Student: How does a binder grip a helical surface crowded with glutamates, yet broken up by lysines and small nonpolar patches? That is the problem on this four-helix bundle copper-binding protein from Flavobacteriaceae.

The target sequence: MKRKNLIQTLYDCAAHCLNCADKCLTEENLSDMINCIRLDRICASTCIAAANALSVDCPKEDVEKLIAYCEEICSKCGEECAQHENEHCFECAKACKNCAEECSKF

The starting nanobody: QVQLVESGGGLVQAGGSLRLSCAASGSVGKIYVAGWYRQAPGKQREVVATSLSKDRTKYADSVKGRFTISRDNDKNTVDLQMNNLKPEDTADYYCRAVLWYSPSDMKSYWGQGTQVTVSS

Computed backbone of the complex, before any changes:
């Protein structure tokens, strides 16, 4: 499958974002996690949509704006998560940074 | 390993300026996100300014317009220019950097801090 690496990276990033958002809900200082949770949810939704679209045999122009936005939201999510020391945030930051870089190569 | 060393703190009168510098040494890799934090006596540590990727920056509302964060990726430094200082800016200031080496290798470090005192 020609786009397999990016598709897998997007699904993996979405899983990390959803796990991070879920684990942030259990933090003692939840108010510090609100922006992280919101970006995680937006990023996960966007990555899933992008991966689904890329799995279809379609011209690049049909998906390129979606992938460009996915890069942008993954960058924001990764930067937000990297500001926190929680393990789940740090793992999410790594996944988001990698995902944004792979999107930029599209 | 990596060491972050803050410098530039001290005593300054209200309305004055200071420039804090955070120098990273060792196997630094690539600075992904870096920031300045502060902790006043009896208060929790708070973020002051963050240097994000692609030259994006973020500031606490209390310092916006007065403080400027900048970084030099060639020198591995992250600086905080503090203008129009107020007594409520008095705190210990800490540098934090998140370093990225590979998709599976990201680490964060704190500096030991530098004291800033703003007198009336």
């Amino acid at each position: 499958m020609k786009r397999k690496n990016l598709i897998q990276t997007l699904y993996d990033c979405a899983a990390h974002c959803l796990n991070c958002a879920d684990k942030c809900l259990t933090e003692e200082n939840l108010s510090d996690m609100i922006n992280c949770i919101r970006l995680d949810r937006i990023c996960a939704s966007t990555c899933i949509a992008a991966a689904n679209a890329l799995s279809v045999d379609c011209p690049k122009e049909d998906v390129e704006k979606l992938i460009a936005y996915c890069e942008e939201i993954c960058s924001k999510c990764g930067e937000e998560c990297a500001q926190h020391e929680n393990e789940h945030c740090f793992e999410c930051a790594k996944a988001c940074k990698n995902c944004a870089e792979e999107c930029s190569k599209f | 390993q990596v060491q972050l060393v803050e410098s530039g703190g001290g005593l300054v009168q209200a309305g004055g300026s200071l420039r804090l510098s955070c120098a990273a040494s060792g196997s630094v890799g690539k600075i992904y996100v870096a920031g300045w934090y502060r902790q006043a006596p009896g208060k929790q540590r708070e973020v002051v300014a963050t240097s994000l990727s692609k030259d994006r920056t973020k500031y606490a509302d209390s310092v916006k317009g007065r403080f400027t964060i900048s970084r030099d990726n060639d020198k591995n430094t992250v600086d905080l220019q503090m203008n129009n200082l107020k007594p409520e800016d008095t705190a210990d200031y800490y540098c934090r950097a998140v370093l990225w080496y590979s998709p599976s290798d990201m680490k964060s470090y704190w500096g030991q801090g530098t004291q800033v005192t703003v007198s009336s």

Tutor: Charges need partners, and nonpolar patches need cover. All structures and outcomes here are computed, not measured. Numbering is sequential along each chain, with no antibody scheme. Each variant edits the baseline, the best design so far.

Student: What does S104Q do? The binder's S104, in CDR3, only grazes the target's K94.

Tutor: It scores level with the baseline and is dropped. The longer glutamine still only brushes K94, so it seems to add little.

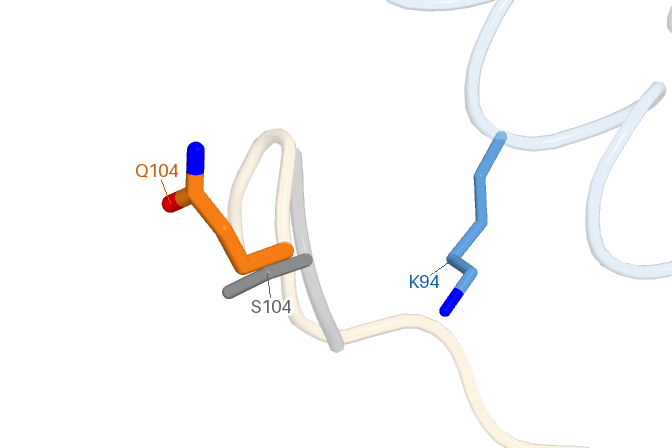
S104Q beside target K94, with the old side chain gray, the new one orange and target residues blue. These views use one predicted model apiece and draw its polar contacts as dashes; the discussion ignores those that don't recur across predictions.

Student: And Y32F+S108R? In CDR1, Y32 lies against the target's G78, E79, A82 and K97, hydrogen bonding to the backbone of the first two. In CDR3, S108 touches target F90.

Tutor: This variant is superior by the score and becomes the baseline. F32 keeps the packing without the hydrogen bonds. R108 still meets F90, and adds salt bridges to target E85 and E87 and a bond to E85's backbone. A long cation plausibly suits that acidic patch, though neither edit is tested alone.

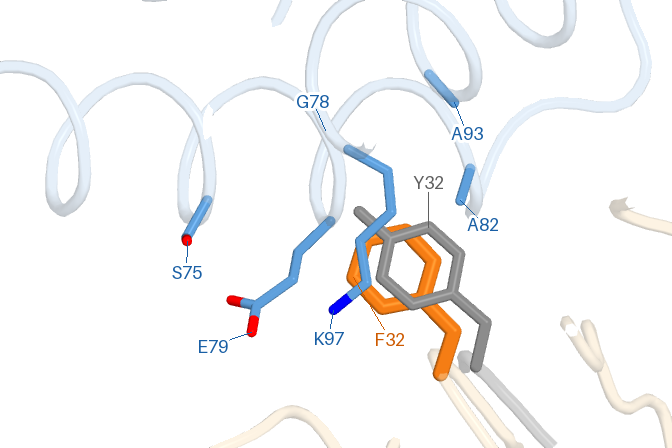
Y32F among target G78, E79, A82 and K97.

Student: What about R96H+P103E, both in CDR3? R96 bonds to the target's A82 backbone and pairs with E85, while P103 rests on target N98.

Tutor: It scores below the baseline. H96 makes no lasting contact, E103 sits near the target's like-charged E102, and binder R108 loses E85. Lost attraction and added repulsion probably both count.

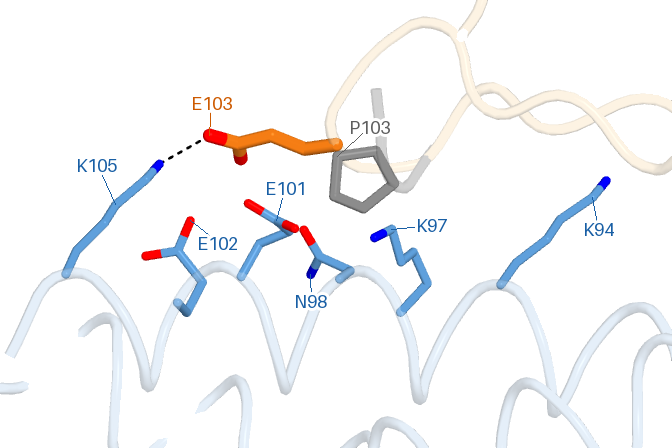
P103E near target N98, E101 and E102.

Student: Suppose that proline against N98 changes alone, as P103V?

Tutor: The score is essentially unchanged, so proline stays. Valine rests on N98 too, suggesting that either small nonpolar side chain serves.

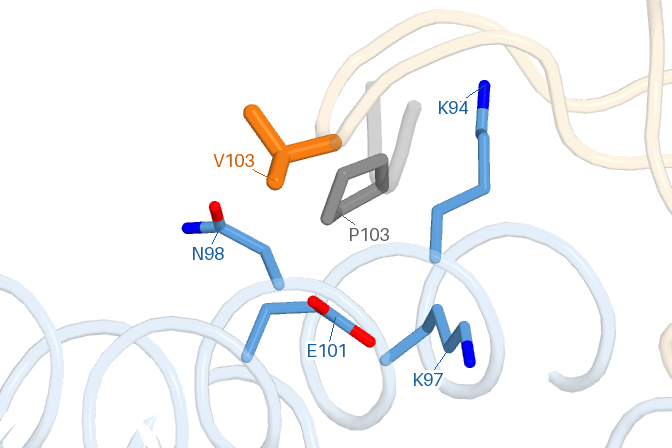
P103V beside target N98.

Student: Next is F32N+S53G+R108M. F32 covers the patch around target G78, S53 in CDR2 holds target E79 through backbone and side chain, and R108 bridges to E85 and E87.

Tutor: That falls far below the baseline. No reliable binding arrangement emerges, so new contacts cannot be read. Removing a ring, a hydroxyl and a charge together may undo too many anchors.

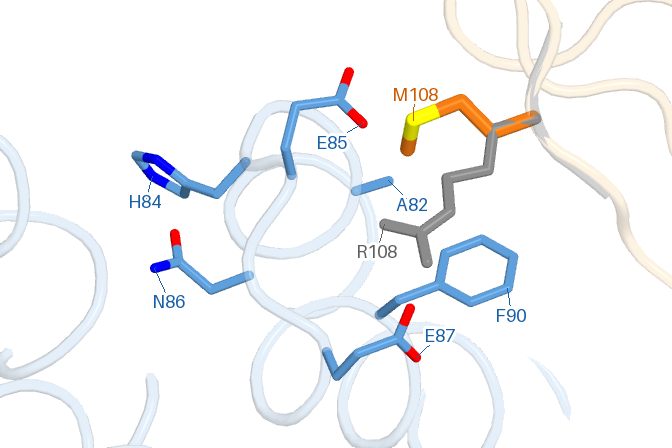
R108M near target E85, E87 and F90, with the variant laid onto the earlier design's pose.

Student: What happens with T50L? This CDR2 threonine leans on target Q83.

Tutor: It scores above the baseline and is carried forward. Leucine also leans on Q83, perhaps filling the space better. Elsewhere, binder K30 gains a salt bridge to target E101, framework Y37 bonds to Q83's backbone, and binder W100 bonds to N98, although binder M106 leaves K97. The whole interface may settle differently.

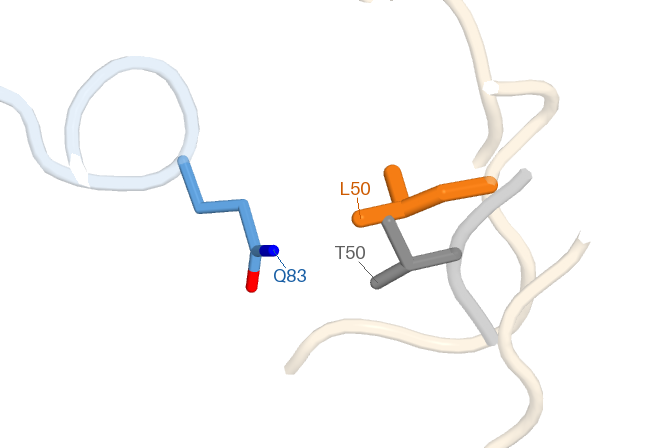
T50L against target Q83.

Student: How about R96K+S104D? R96 holds the target's A82 backbone and E85, and S104 skims K94.

Tutor: The variant ties with the baseline and is not kept. Lysine preserves both of arginine's interactions, suggesting that a long cation is what matters. D104 bonds to target N98, but binder P103 loses its backbone bond there.

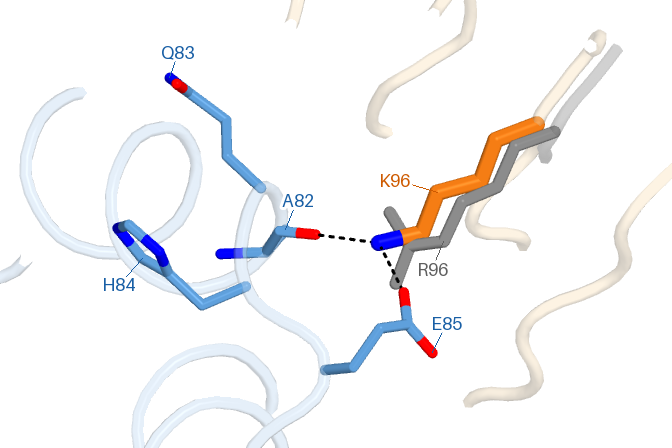
R96K near target A82 and E85.

Student: And V33R+L52T? V33 in CDR1 contacts target E79 and A82, and L52 in CDR2 contacts E79.

Tutor: It is far inferior by the score. R33 reaches E85 and A82's backbone, and T52 meets Q83, but the binder shifts, losing the S53 backbone bond to E79 and the K30 bridge to E101. A new salt bridge apparently cannot repay that displacement.

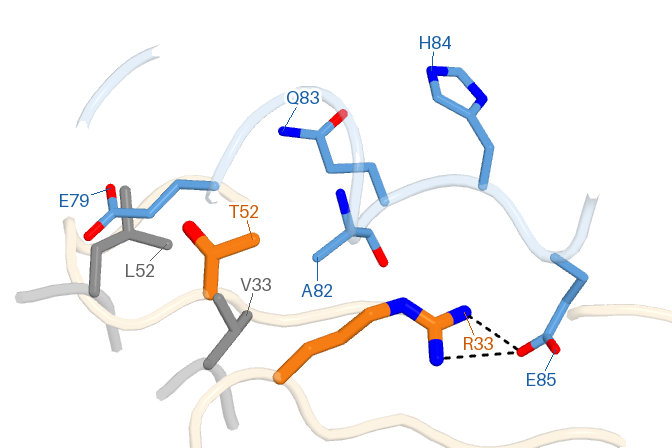
V33R and L52T near target E79, A82, Q83 and E85.

Student: Within CDR3, what of R96Q+W100S+S102T? R96 holds A82 and E85, W100 covers target K97 and E101 and bonds to N98, and S102 grazes N98.

Tutor: The result lands far below the baseline. Q96 and T102 find no stable partners, while S100 bonds to K97 but gives up E101 and N98. Losing both a cation and a broad ring is the likely cost.

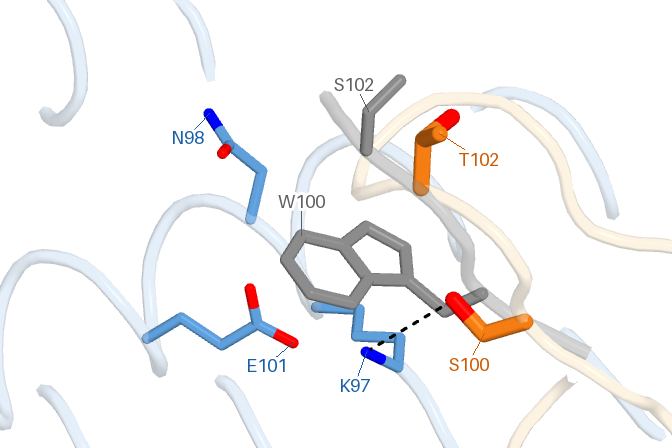
W100S and S102T beside target K97, N98 and E101.

Student: Then R56M+R108K? R56 in CDR2 pairs with target E79, and R108 with E85 and E87.

Tutor: By the score, it is greatly inferior. Methionine loses E79, and lysine keeps E85 and F90 but misses E87. Two acids lose these partners at once, which probably hurts, though the blame cannot be divided.

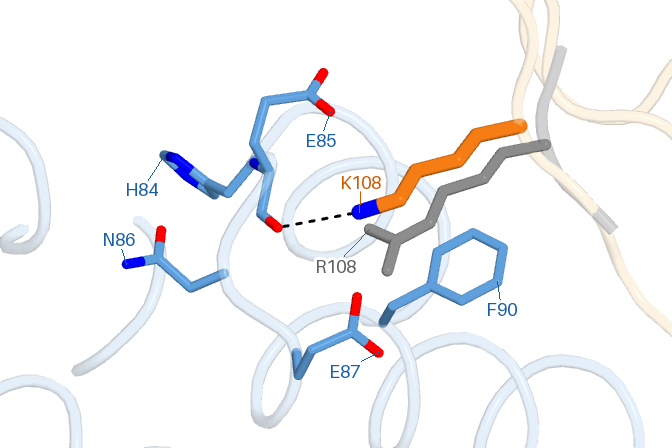
R108K near target E85, E87 and F90.

Student: What does F32H+S53A give? F32 touches G78, E79, A82 and K97, and S53 bonds twice to E79.

Tutor: It scores far below the baseline. Histidine touches only E79, and alanine retains only the backbone bond. The missing hydroxyl may matter, as may a polar ring on a patch that seems to prefer nonpolar cover.

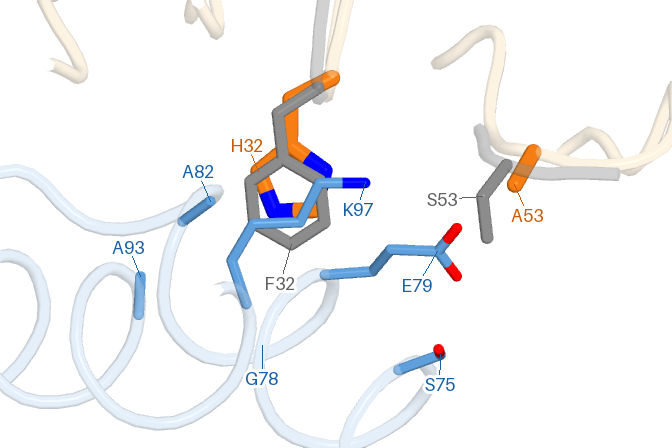
F32H and S53A near target G78, E79, A82 and K97.

Student: Consider L52I+K58R+W100S. L52 touches E79, K58 in CDR2 bonds to Q83, and W100 spans K97, N98 and E101.

Tutor: That variant is inferior by the score. I52 extends to Q83, R58 pairs with target E80, and S100 only bonds to K97. Binder S53 also loses both bonds to E79, so the new bridge seems too little compensation.

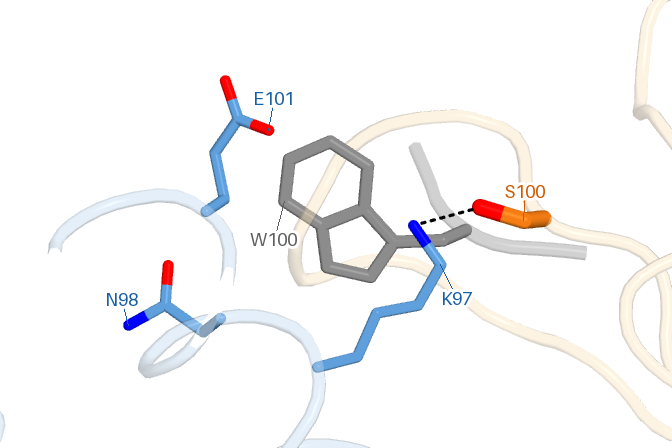
W100S beside target K97, N98 and E101.

Student: And K107L? That CDR3 lysine has only marginal contact with target F90.

Tutor: It scores below the baseline. Leucine is just as marginal, so local contacts do not explain the drop. Farther away, binder K54 and R56 pair with target E72, while links to E101 and Q83 vanish. Positive charge may help even at a distance.

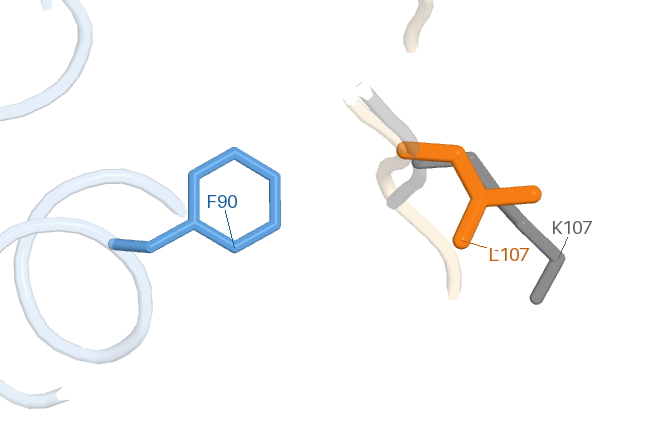
K107L beside target F90.

Student: What about L50Y+L52E+V98T? L50 rests on Q83, L52 on E79, and V98 in CDR3 brushes A82 and F90.

Tutor: The score puts it far below the baseline. Y50 and T98 keep similar contacts, but E52 lies beside the target's E79 and E80. Repulsion is the obvious suspect, although tyrosine's bulk could contribute.

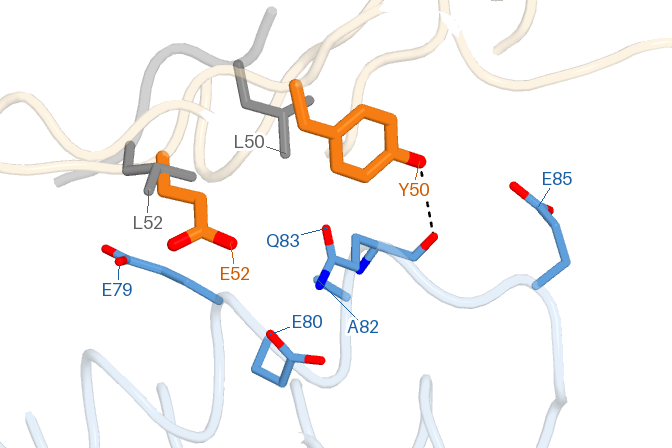
L52E and L50Y near target E79, E80 and Q83.

Student: How does K30S+F32Y+R108P fare? K30 in CDR1 pairs with E101, F32 covers the G78 patch, and R108 pairs with E85 and E87.

Tutor: It comes out inferior by the score. Y32 regains its bonds to the target's backbone, but S30 loses E101, and P108 merely rests against E85 and F90. The lost salt bridges probably outweigh the gain.

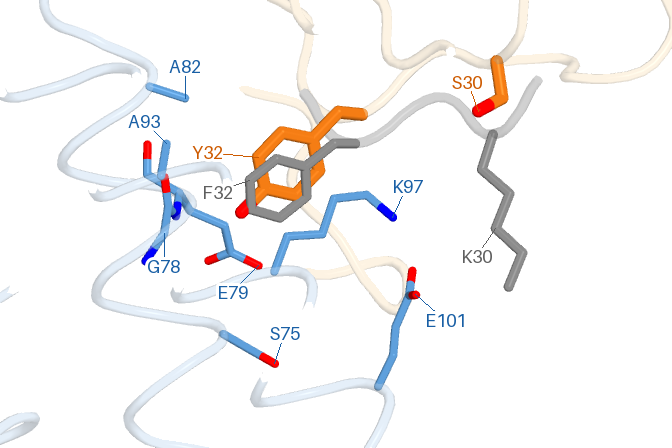
F32Y and K30S near target G78, E79, K97 and E101.

Student: And K30G+L52V+S104A? K30 pairs with E101, L52 touches E79, and S104 grazes K94.

Tutor: This one scores far below the baseline. G30 loses E101, A104 meets N98, and V52 touches E79 and Q83, while binder S53 lets go of E79. Threonine, isoleucine and valine at 52 all accompany the loss of that backbone bond, so branching near the main chain may disturb CDR2.

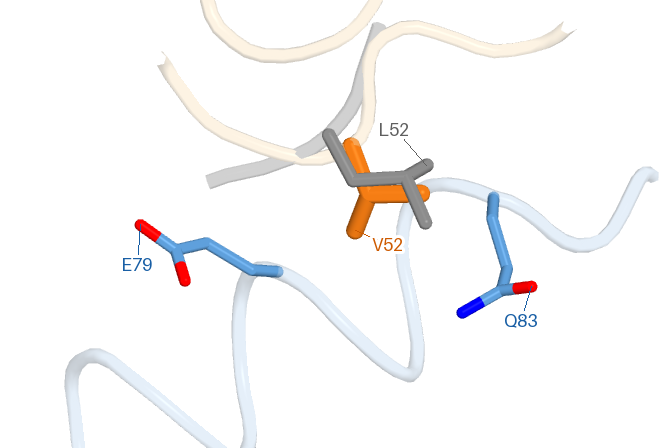
L52V near target E79 and Q83, with the old binder laid onto the new pose.

Student: What of F32V+L52G+D55G? F32 covers G78, E79, A82 and K97, L52 touches E79, and D55 in CDR2 has no lasting partner.

Tutor: It is superior by the score and becomes the baseline. V32 touches only K97, G52 hardly reaches E79, and G55 stays free. Elsewhere, binder R56 gains contact with target K76, K30 lies against E101, and R96 bonds to Q83's backbone. Less bulk may let the loops settle, and removing an aspartate may suit this acidic face, but no edit is isolated.

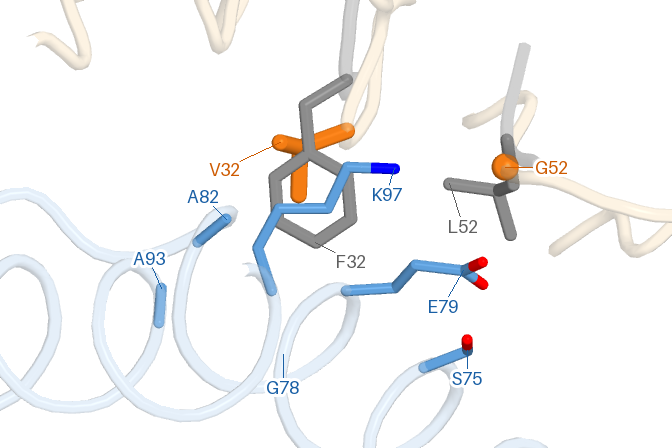
F32V and L52G near target G78, E79, A82 and K97.

Student: Which design is best overall?

Tutor: That one, carrying Y32V+T50L+L52G+D55G+S108R relative to the start. It scores far above the starting design, with a confidently predicted interface.

Its sequence: QVQLVESGGGLVQAGGSLRLSCAASGSVGKIVVAGWYRQAPGKQREVVALSGSKGRTKYADSVKGRFTISRDNDKNTVDLQMNNLKPEDTADYYCRAVLWYSPSDMKRYWGQGTQVTVSS

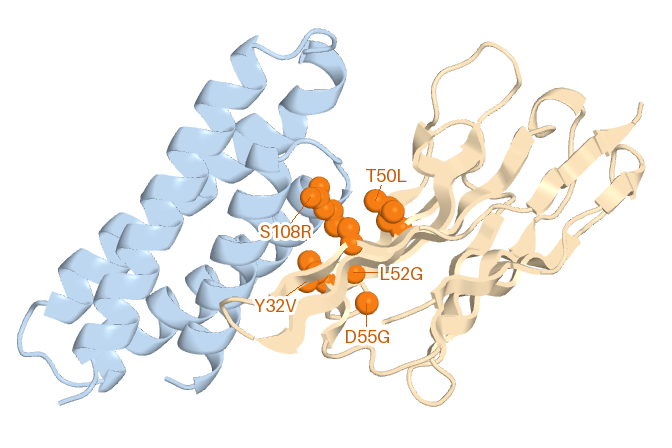
The whole final complex, with the target pale blue, the binder pale orange and side chains that differ from the start as orange spheres.

Student: So what does this target want from a binder?

Tutor: The predictions favor cations facing its glutamates: binder K30 at target E101, K54 at E71, R56 at E79, K58 at E80, arginine or lysine at 96 for E85, and R108 spanning E85 and E87. They favor S53 bonding to E79, leucine at 50 against Q83, and broad cover from W100 over K97. Binder M106 over F90, A93 and K94, and W110 at E85, also contribute contacts, though neither is varied.

Position 32 appears to need no ring, since valine serves alongside glycines at 52 and 55. The predictions disfavor acids at 52 or 103, early branching at 52, arginine at 33, and stripping away the cations or S53's hydroxyl. Most of those warnings come from combined edits, so they remain inferences about modelled binding.